The target was an Xcc1710-like domain-containing protein from Burkholderiales: MKFQLDEPQGGNSISRHDARGVWVNGQPHTASVLVPWKGEVVAWPPSRFEELQPAHFEAIKALNPELVVFGSGARLRFPSPALWRGLVEARIGFEVMDLAAACRTYNVLASEGRNVLAALLIEG

The starting binder was an antibody Fv: VH: QVHLVQSGSELKKPGASVKVSCKASGYLDKLYLIKWVRQAPGQGLEWMGWIKISTGKPAYAQGFTGRFVFSLDTSVDTAFLEISSLKTEDTGIYYCATTVAESPDSSGGTLHPKFVWGRGTLVTVSS VL: QSVLTQPPSASGTPGQSVNISCSGSSSIINSNYLYWYQQLPGTAPKLLIYRNNERPSGVPDRFSGSKSDTSASLAISGLRSEDEADYYCATLDSSLKAILFGGGTKLTVL

This is the structural model for those sequences.
């Protein structure tokens, strides 16, 4: 039997965060991002919590995760349920956390092979 | 360092019950899930399910939805597996396991997942 | 339900390389991440490879993983006597929301 040497298709991981952004796979992101369980990091338009719109959550639904971990920034803030109702209707899980907890939770779930997406609000 | 400390071996008769413990001292509330895995003598690994720490809500693999109960006691940082109406085919080693990822907080710490297994609890069911 | 199939045994000599295979359907292997566990006699399983080819801290680079559509492989280079163990592949099948383990491969180092 001949084994193929495929290039590893590593998943994403969040290696660092600070007041200016998050590092996904060692690359800095200074604006809000969507981090799927694998594949490219996607820019996410809202730059402030008050700017969140249902369309921003429909963009998440289009990526078809099984679970969304929403990082609301430096402190815990709960987006109106009307904003993410489309996720519930699509049977996508939705958990709200501050940024630090979201990064930690994402890394656990992604390392275990769960189809998790981190929606990280970066203000600033 | 996260460690999962499991209770000692059990010898039981068919029809009895057993409660296996898995202690994560000082860390249980920082974990997302505790998984349970069974290994019958001379056999491979068999996934039984998991329990979500934040809610205490279990999820069971097919075949483990009846006599098997996962639970938590957060006051003593311990997850439990209870098996009722024991059968001889329940004989095996029962492992708990979890994955820990430290927060990549603003202090700049490097995040590396750790995959932690308890040492296992042997449950022997014989008449 | 889909099953991960491993050869029941494998062998090699010290210093050589060995590959342990894990096969299954494309809906299981291609669609999900593959994991490899080592179980030394009388001990708990230890994860060697997660997400197809990533190594946890403390696992030497002589252990490597690869994957194709219906097959995954654990390669062990520079084989040592302490590598004698059972090796299991595993995956989280998101469609069943279940962890599937292969049947295990007993590696003998001669």
């Amino acid at each position: 039997m001949k084994f193929q040497l495929d290039e590893p298709q590593g998943g994403n991981s969040i290696s660092r965060h600070d007041a200016r952004g998050v590092w996904v796979n060692g690359q800095p992101h200074t604006a809000s991002v969507l981090v799927p369980w694998k594949g490219e990091v996607v820019a996410w338009p809202p730059s402030r919590f008050e700017e969140l719109q249902p369309a921003h959550f429909e963009a998440i639904k289009a990526l078809n995760p099984e679970l969304v971990v929403f990082g609301s920034g430096a402190r815990l803030r709960f987006p109106s349920p009307a904003l993410w109702r489309g996720l519930v209707e699509a049977r996508i899980g939705f958990e709200v956390m501050d940024l630090a907890a979201a990064c930690r939770t994402y890394n656990v779930l992604a390392s275990e092979g769960r189809n998790v997406l981190a929606a990280l609000l970066i203000e600033g | 360092q996260v460690h999962l400390v499991q209770s000692g071996s059990e010898l039981k008769k068919p029809g009895a019950s057993v409660k296996v413990s898995c202690k994560a001292s000082g860390y249980l509330d920082k974990l997302y899930l505790i998984k349970w895995v069974r290994q019958a003598p001379g056999q491979g690994l068999e996934w039984m399910g998991w329990i979500k720490i934040s809610t205490g809500k279990p999820a069971y693999a097919q075949g483990f939805t009846g006599r098997f109960v996962f639970s938590l006691d957060t006051s003593v940082d311990t997850a439990f597996l209870e098996i009722s109406s024991l059968k001889t085919e329940d004989t095996g080693i029962y492992y708990c396991a979890t994955t820990v990822a430290e927060s990549p907080d603003s202090s700049g710490g490097t995040l590396h997942p750790k995959f932690v297994w308890g040492r296992g609890t042997l449950v022997t069911v014989s008449s | 339900q889909s099953v991960l199939t491993q050869p029941p045994s494998a062998s090699g000599t010290p210093g050589q390389s060995v590959n342990i295979s894990c096969s299954g359907s494309s809906s299981i292997i291609n669609s999900n991440y593959l994991y490899w566990y080592q179980q030394l006699p009388g001990t708990a399983p230890k994860l060697l490879i997660y997400r197809n080819n990533e190594r946890p801290s403390g696992v030497p680079d002589r252990f490597s993983g690869s994957k194709s559509d219906t097959s995954a492989s654990l390669a062990i280079s520079g084989l040592r006597s302490e590598d004698e163990a059972d090796y299991y592949c595993a995956t989280l099948d998101s469609s069943l929301k279940a962890i599937l383990f292969g049947g295990g491969t007993k590696l003998t180092v001669l």

Binder residues are marked HC (heavy chain) or LC (light chain) and numbered sequentially along each chain; unmarked residues are the target's. All structures and binding effects here came from computation, not experiment.

The site centred on the target helix from C103 to E112, with neighbouring strands and loops. HC K35 and HC K52 formed salt bridges with E112 and E95, respectively, while the HC CDR3 loop lay along the helix. The light chain met the helix's end and the loops around G11, W37 and R114. Each mutant was compared with its parent, the best design at that point.

## LC R51K

LC R51K weakened predicted binding and was dropped. Arginine had rested against G11 and S111 and hydrogen-bonded to the N12 backbone. Lysine kept that bond and added one to the G10 backbone, but no longer packed against G11. Arginine's broad, flat tip may fit this loop better.

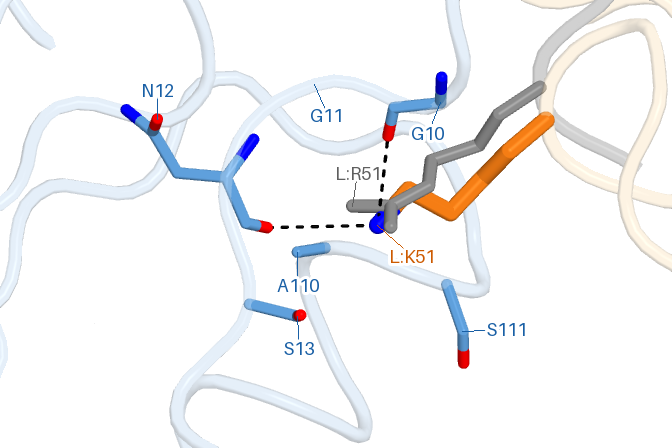
LC R51K beside target G10, G11, N12 and S111, with the old side chain gray, the new one orange and target residues blue. Each close-up shows one of several predicted models, with close polar atoms joined by dashes; only those that persist from model to model count as bonds in the text.

## HC T110E/LC I99Y

HC T110E/LC I99Y gave a predicted gain and became the parent. Threonine had grazed S15, and glutamate also brushed R16, possibly adding charge attraction. The tyrosine just reached E112, where isoleucine had made no lasting contact. Neither mutation was tested alone.

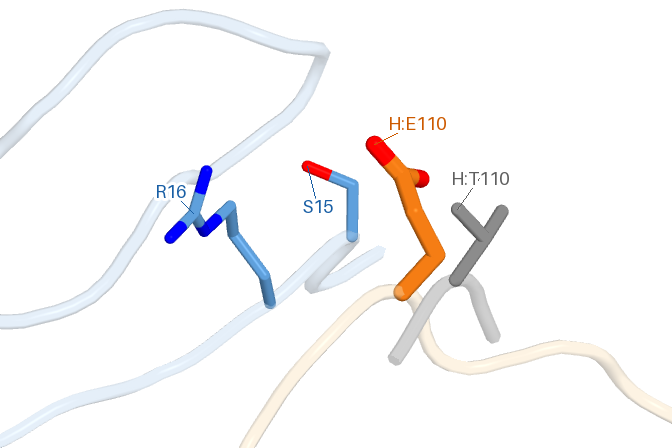
HC T110E near target S15 and R16.

## HC K30T/LC N30V/LC Y33V/LC S94I

HC K30T/LC N30V/LC Y33V/LC S94I scored far below the parent and was discarded. In that parent, LC Y33 hydrogen-bonded to the G11 backbone and lay against W37, K38 and G113; valine reached only W37. LC I94 gained contact with W37, while position 30 of each chain stayed off the target. Losing the tyrosine was the likeliest cause, though it was not isolated.

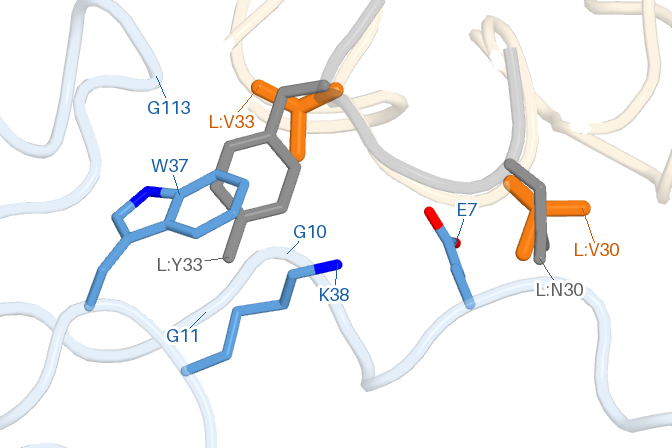
LC Y33V/LC N30V with target G11, W37, K38 and G113.

## HC E110D/LC Y33I

Predicted binding was much weaker with HC E110D/LC Y33I, so the parent stayed. The shorter aspartate lost the light contact with S15 and R16. Isoleucine met G10 and W37 but could not supply tyrosine's hydrogen bond. This again suggested, without proving, that an aliphatic side chain replaces LC Y33 poorly.

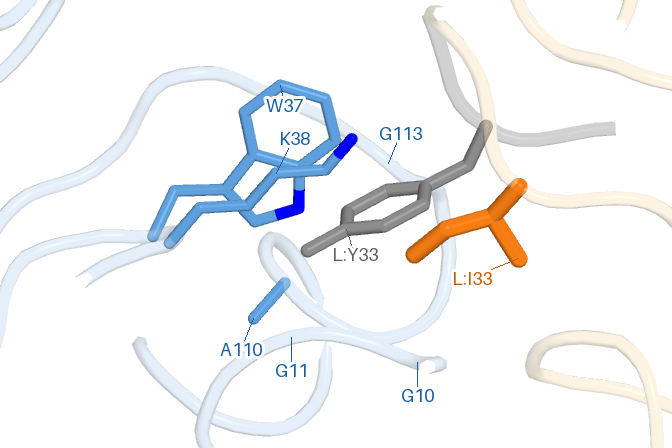
LC Y33I among target G10, G11, W37 and K38.

## LC Y35R

LC Y35R was computed to be unfavorable and was not kept. Tyrosine had bonded to the S111 and G113 backbones and packed against S111 and E112. Arginine gained a salt bridge to E112 but gave up the packing and the G113 bond. The charge pair apparently could not repay the lost fit at the helix's end.

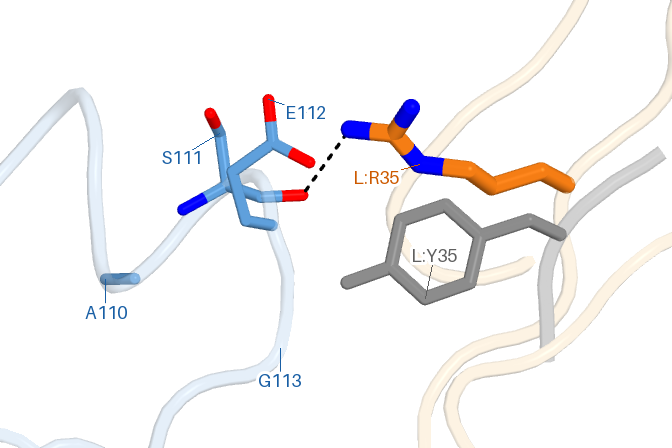
LC Y35R beside target S111, E112 and G113.

## HC Y32P/LC Y35G

HC Y32P/LC Y35G brought a large predicted loss and was rejected. HC Y32 had hydrogen-bonded to E95 and covered T105 and L109, while LC Y35 had held the helix's end. The mutant could not be placed reliably, so its contacts were unknown. Removing both rings probably stripped away important packing, and proline and glycine can also disturb the backbone.

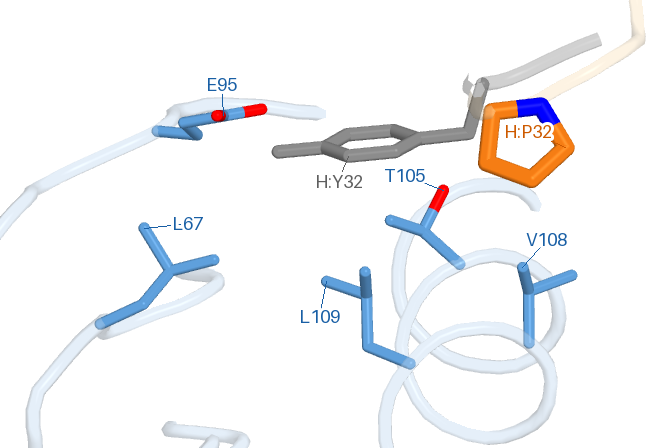
HC Y32P, laid onto the parent's pose, near target E95, T105 and L109.

## HC T98N

HC T98N was expected to hurt binding and was left behind. Neither side chain touched the target consistently, so contacts did not explain the result.

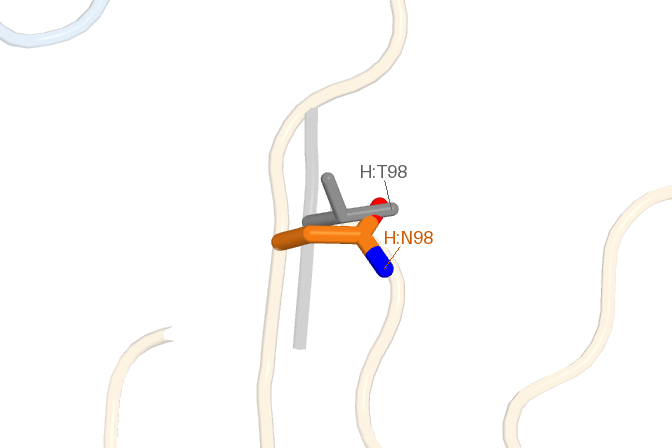
HC T98N, with no target residue close enough to draw.

## HC T99R

With HC T99R, predicted binding was far weaker, and the parent stood. Threonine had sat against V108 and E112, hydrogen-bonding to the latter. No dependable arrangement emerged for the mutant. Despite the nearby negative charge, arginine was probably too large for this spot.

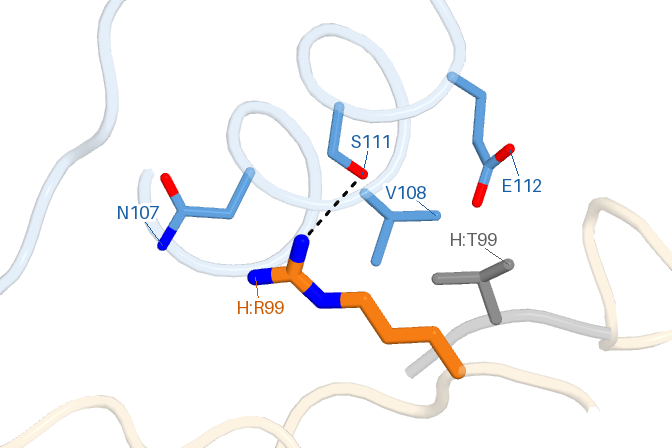
HC T99R with target N107, V108, S111 and E112.

## LC L92Y

LC L92Y strengthened predicted binding and was carried forward. Leucine had touched only R114. Tyrosine packed against E66, G113 and R114 and hydrogen-bonded to both charged residues, while LC S94 picked up contacts with E66 and N115. A longer, hydroxyl-tipped side chain seemed to suit this polar patch.

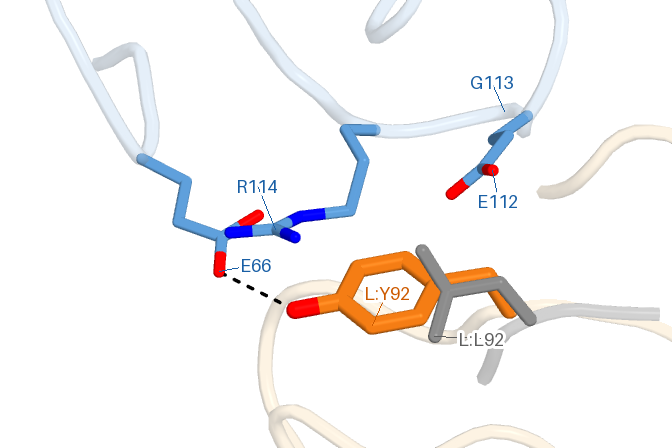
LC L92Y beside target E66, G113 and R114.

## HC P113L

HC P113L scored about level with the parent and was not adopted. Leucine kept proline's contact with S111 and added N107, and HC G109 gained a backbone bond to H17. The added contacts brought no clear predicted benefit.

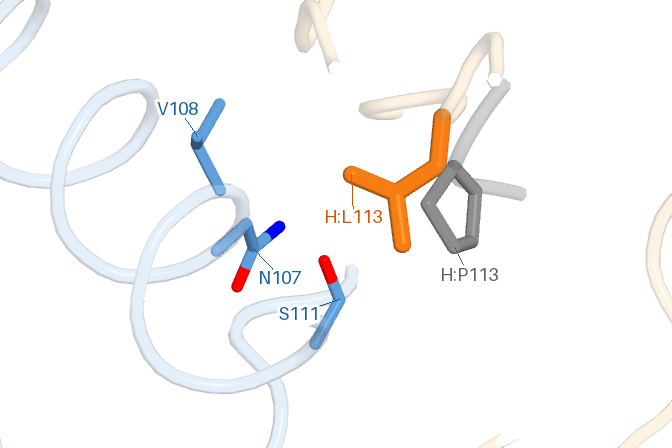
HC P113L near target N107, V108 and S111.

## LC Y50F

LC Y50F left predicted binding essentially unchanged, so the parent remained. This framework tyrosine had only skimmed S111. Phenylalanine packed against it more fully, while LC R51 lost its own contact there. The hydroxyl appeared dispensable.

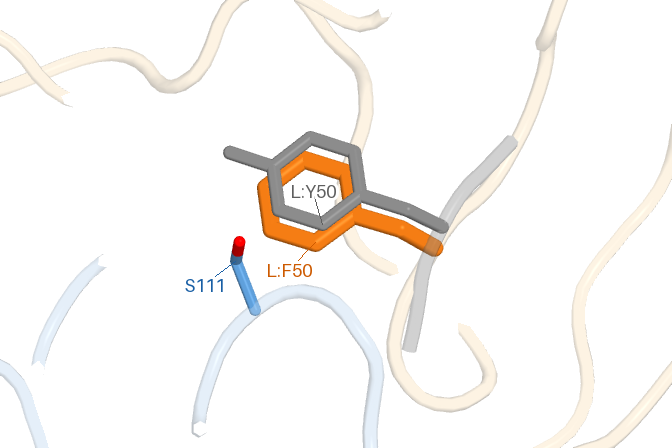
LC Y50F beside target S111.

## LC R51S/LC S94L

LC R51S/LC S94L produced a predicted loss and was set aside. LC S51 merely brushed S111, without arginine's hold on the G10–N12 loop. LC L94 traded serine's hydrogen bonds to E66 and N115 for packing against W37, R114 and N115. Either mutation could have been responsible.

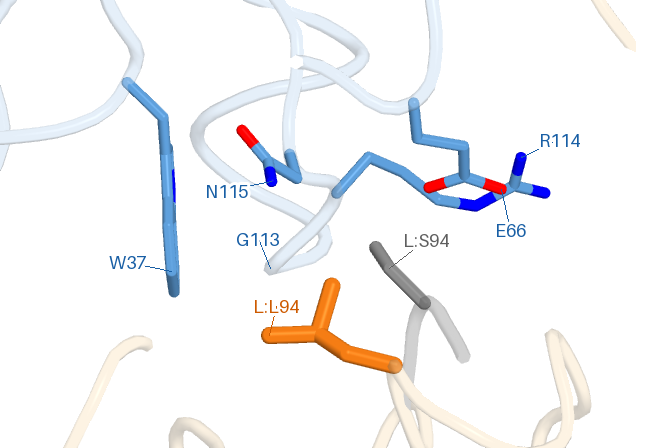
LC S94L among target W37, E66, R114 and N115.

## HC L33G/HC T99I

HC L33G/HC T99I scored below the parent and was dropped. Isoleucine preserved the packing against V108 and E112 but lacked threonine's hydroxyl for bonding to E112. Glycine removed a faint contact with R114 and may have loosened its own loop. The two effects could not be separated.

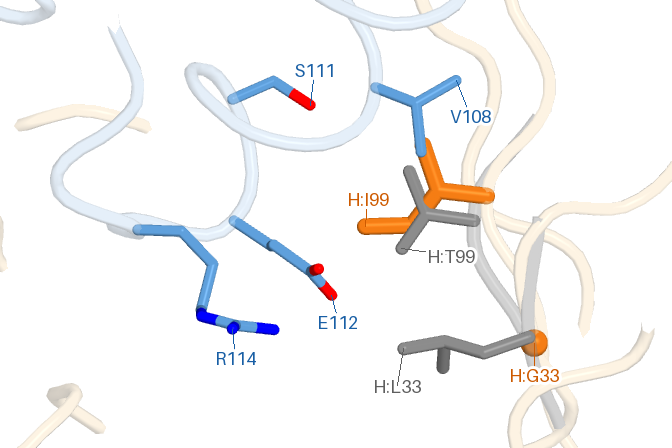
HC L33G/HC T99I with target V108, E112 and R114.

## LC S31T

LC S31T was computed to be roughly neutral and was not retained. Serine had grazed W37 and K38. Threonine made a backbone hydrogen bond with K38, which apparently added little.

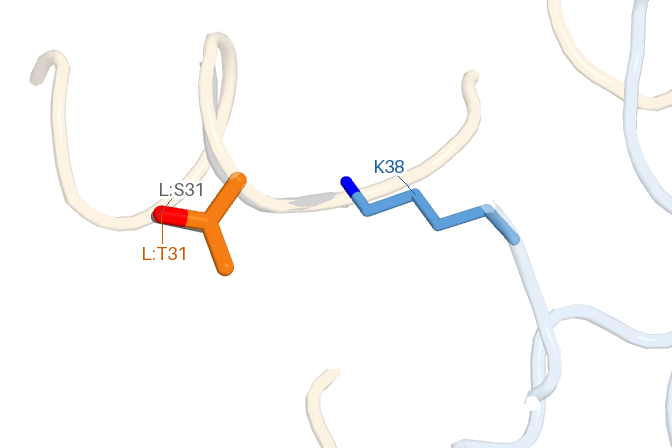
LC S31T near target K38.

## HC P104D/HC G108S/HC F115H/LC S31V

HC P104D/HC G108S/HC F115H/LC S31V was computed to be unfavorable, leaving the parent in place. Histidine kept phenylalanine's packing against S111, added a hydrogen bond there and touched E112. Valine made a backbone bond with K38, HC S108 brushed R16 and H17, and HC position 104 stayed off the target. Elsewhere, HC W50 lost contact with R114, and LC R51 with S111. These mixed changes identified no single cause.

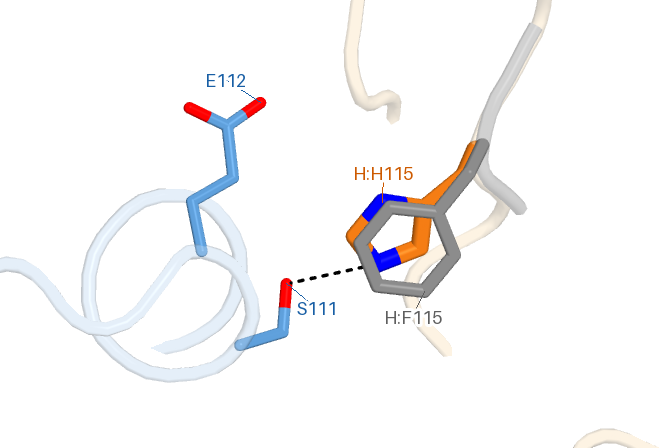
HC F115H beside target S111 and E112.

## HC D29S/HC P113L/LC Y50F/LC S94I

HC D29S/HC P113L/LC Y50F/LC S94I scored above the parent and replaced it. LC I94 exchanged serine's bonds to E66 and N115 for hydrophobic contact with W37. HC L113 again reached N107, LC F50 skimmed S111, and HC position 29 remained out of contact. Because HC P113L and LC Y50F had each been neutral alone, the predicted gain may have come from the other mutations or from the combination.

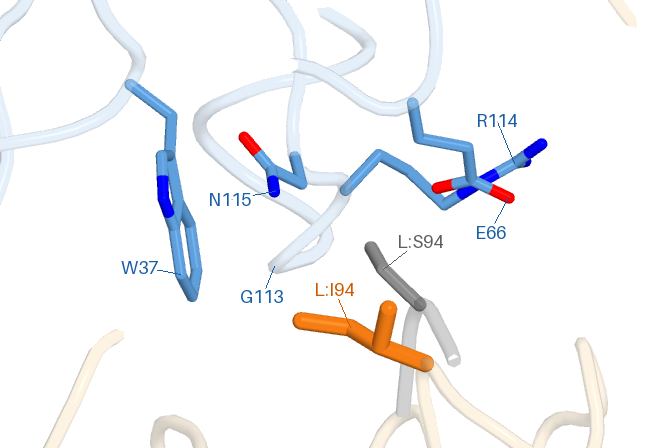
LC S94I among target W37, E66, R114 and N115.

## The final design and its lessons

That last mutant was the best overall: VH: QVHLVQSGSELKKPGASVKVSCKASGYLSKLYLIKWVRQAPGQGLEWMGWIKISTGKPAYAQGFTGRFVFSLDTSVDTAFLEISSLKTEDTGIYYCATTVAESPDSSGGELHLKFVWGRGTLVTVSS VL: QSVLTQPPSASGTPGQSVNISCSGSSSIINSNYLYWYQQLPGTAPKLLIFRNNERPSGVPDRFSGSKSDTSASLAISGLRSEDEADYYCATYDISLKAYLFGGGTKLTVL

It carried HC D29S/T110E/P113L and LC Y50F/L92Y/S94I/I99Y. Its predicted binding was far stronger than the starting design's, and its interface was modelled with confidence.

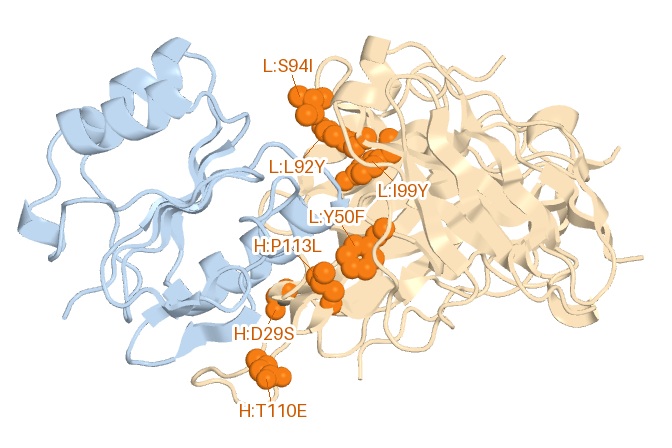
The final complex, with the target pale blue, the binder pale orange and side chains that differ from the start as orange spheres.

The predictions favored tyrosines that both packed and hydrogen-bonded. The evidence was clearest for LC Y35 at the helix's end and LC Y92 at E66 and R114. Support for LC Y33 by W37, HC Y32 by E95 and LC Y99 by E112 came only from combined mutations.

They also favored a small, hydroxyl-bearing threonine at HC 99 and arginine at LC 51 against the G11–N12 loop. HC K35 and HC K52 paired with the target's glutamates, and HC L111 supplied hydrophobic packing near I14, though none of these was varied. LC 31, LC 50 and HC 113 tolerated modest changes.

The models argued against crowding HC 99, replacing the interface tyrosines with smaller residues, or trading LC Y35's close fit for a salt bridge.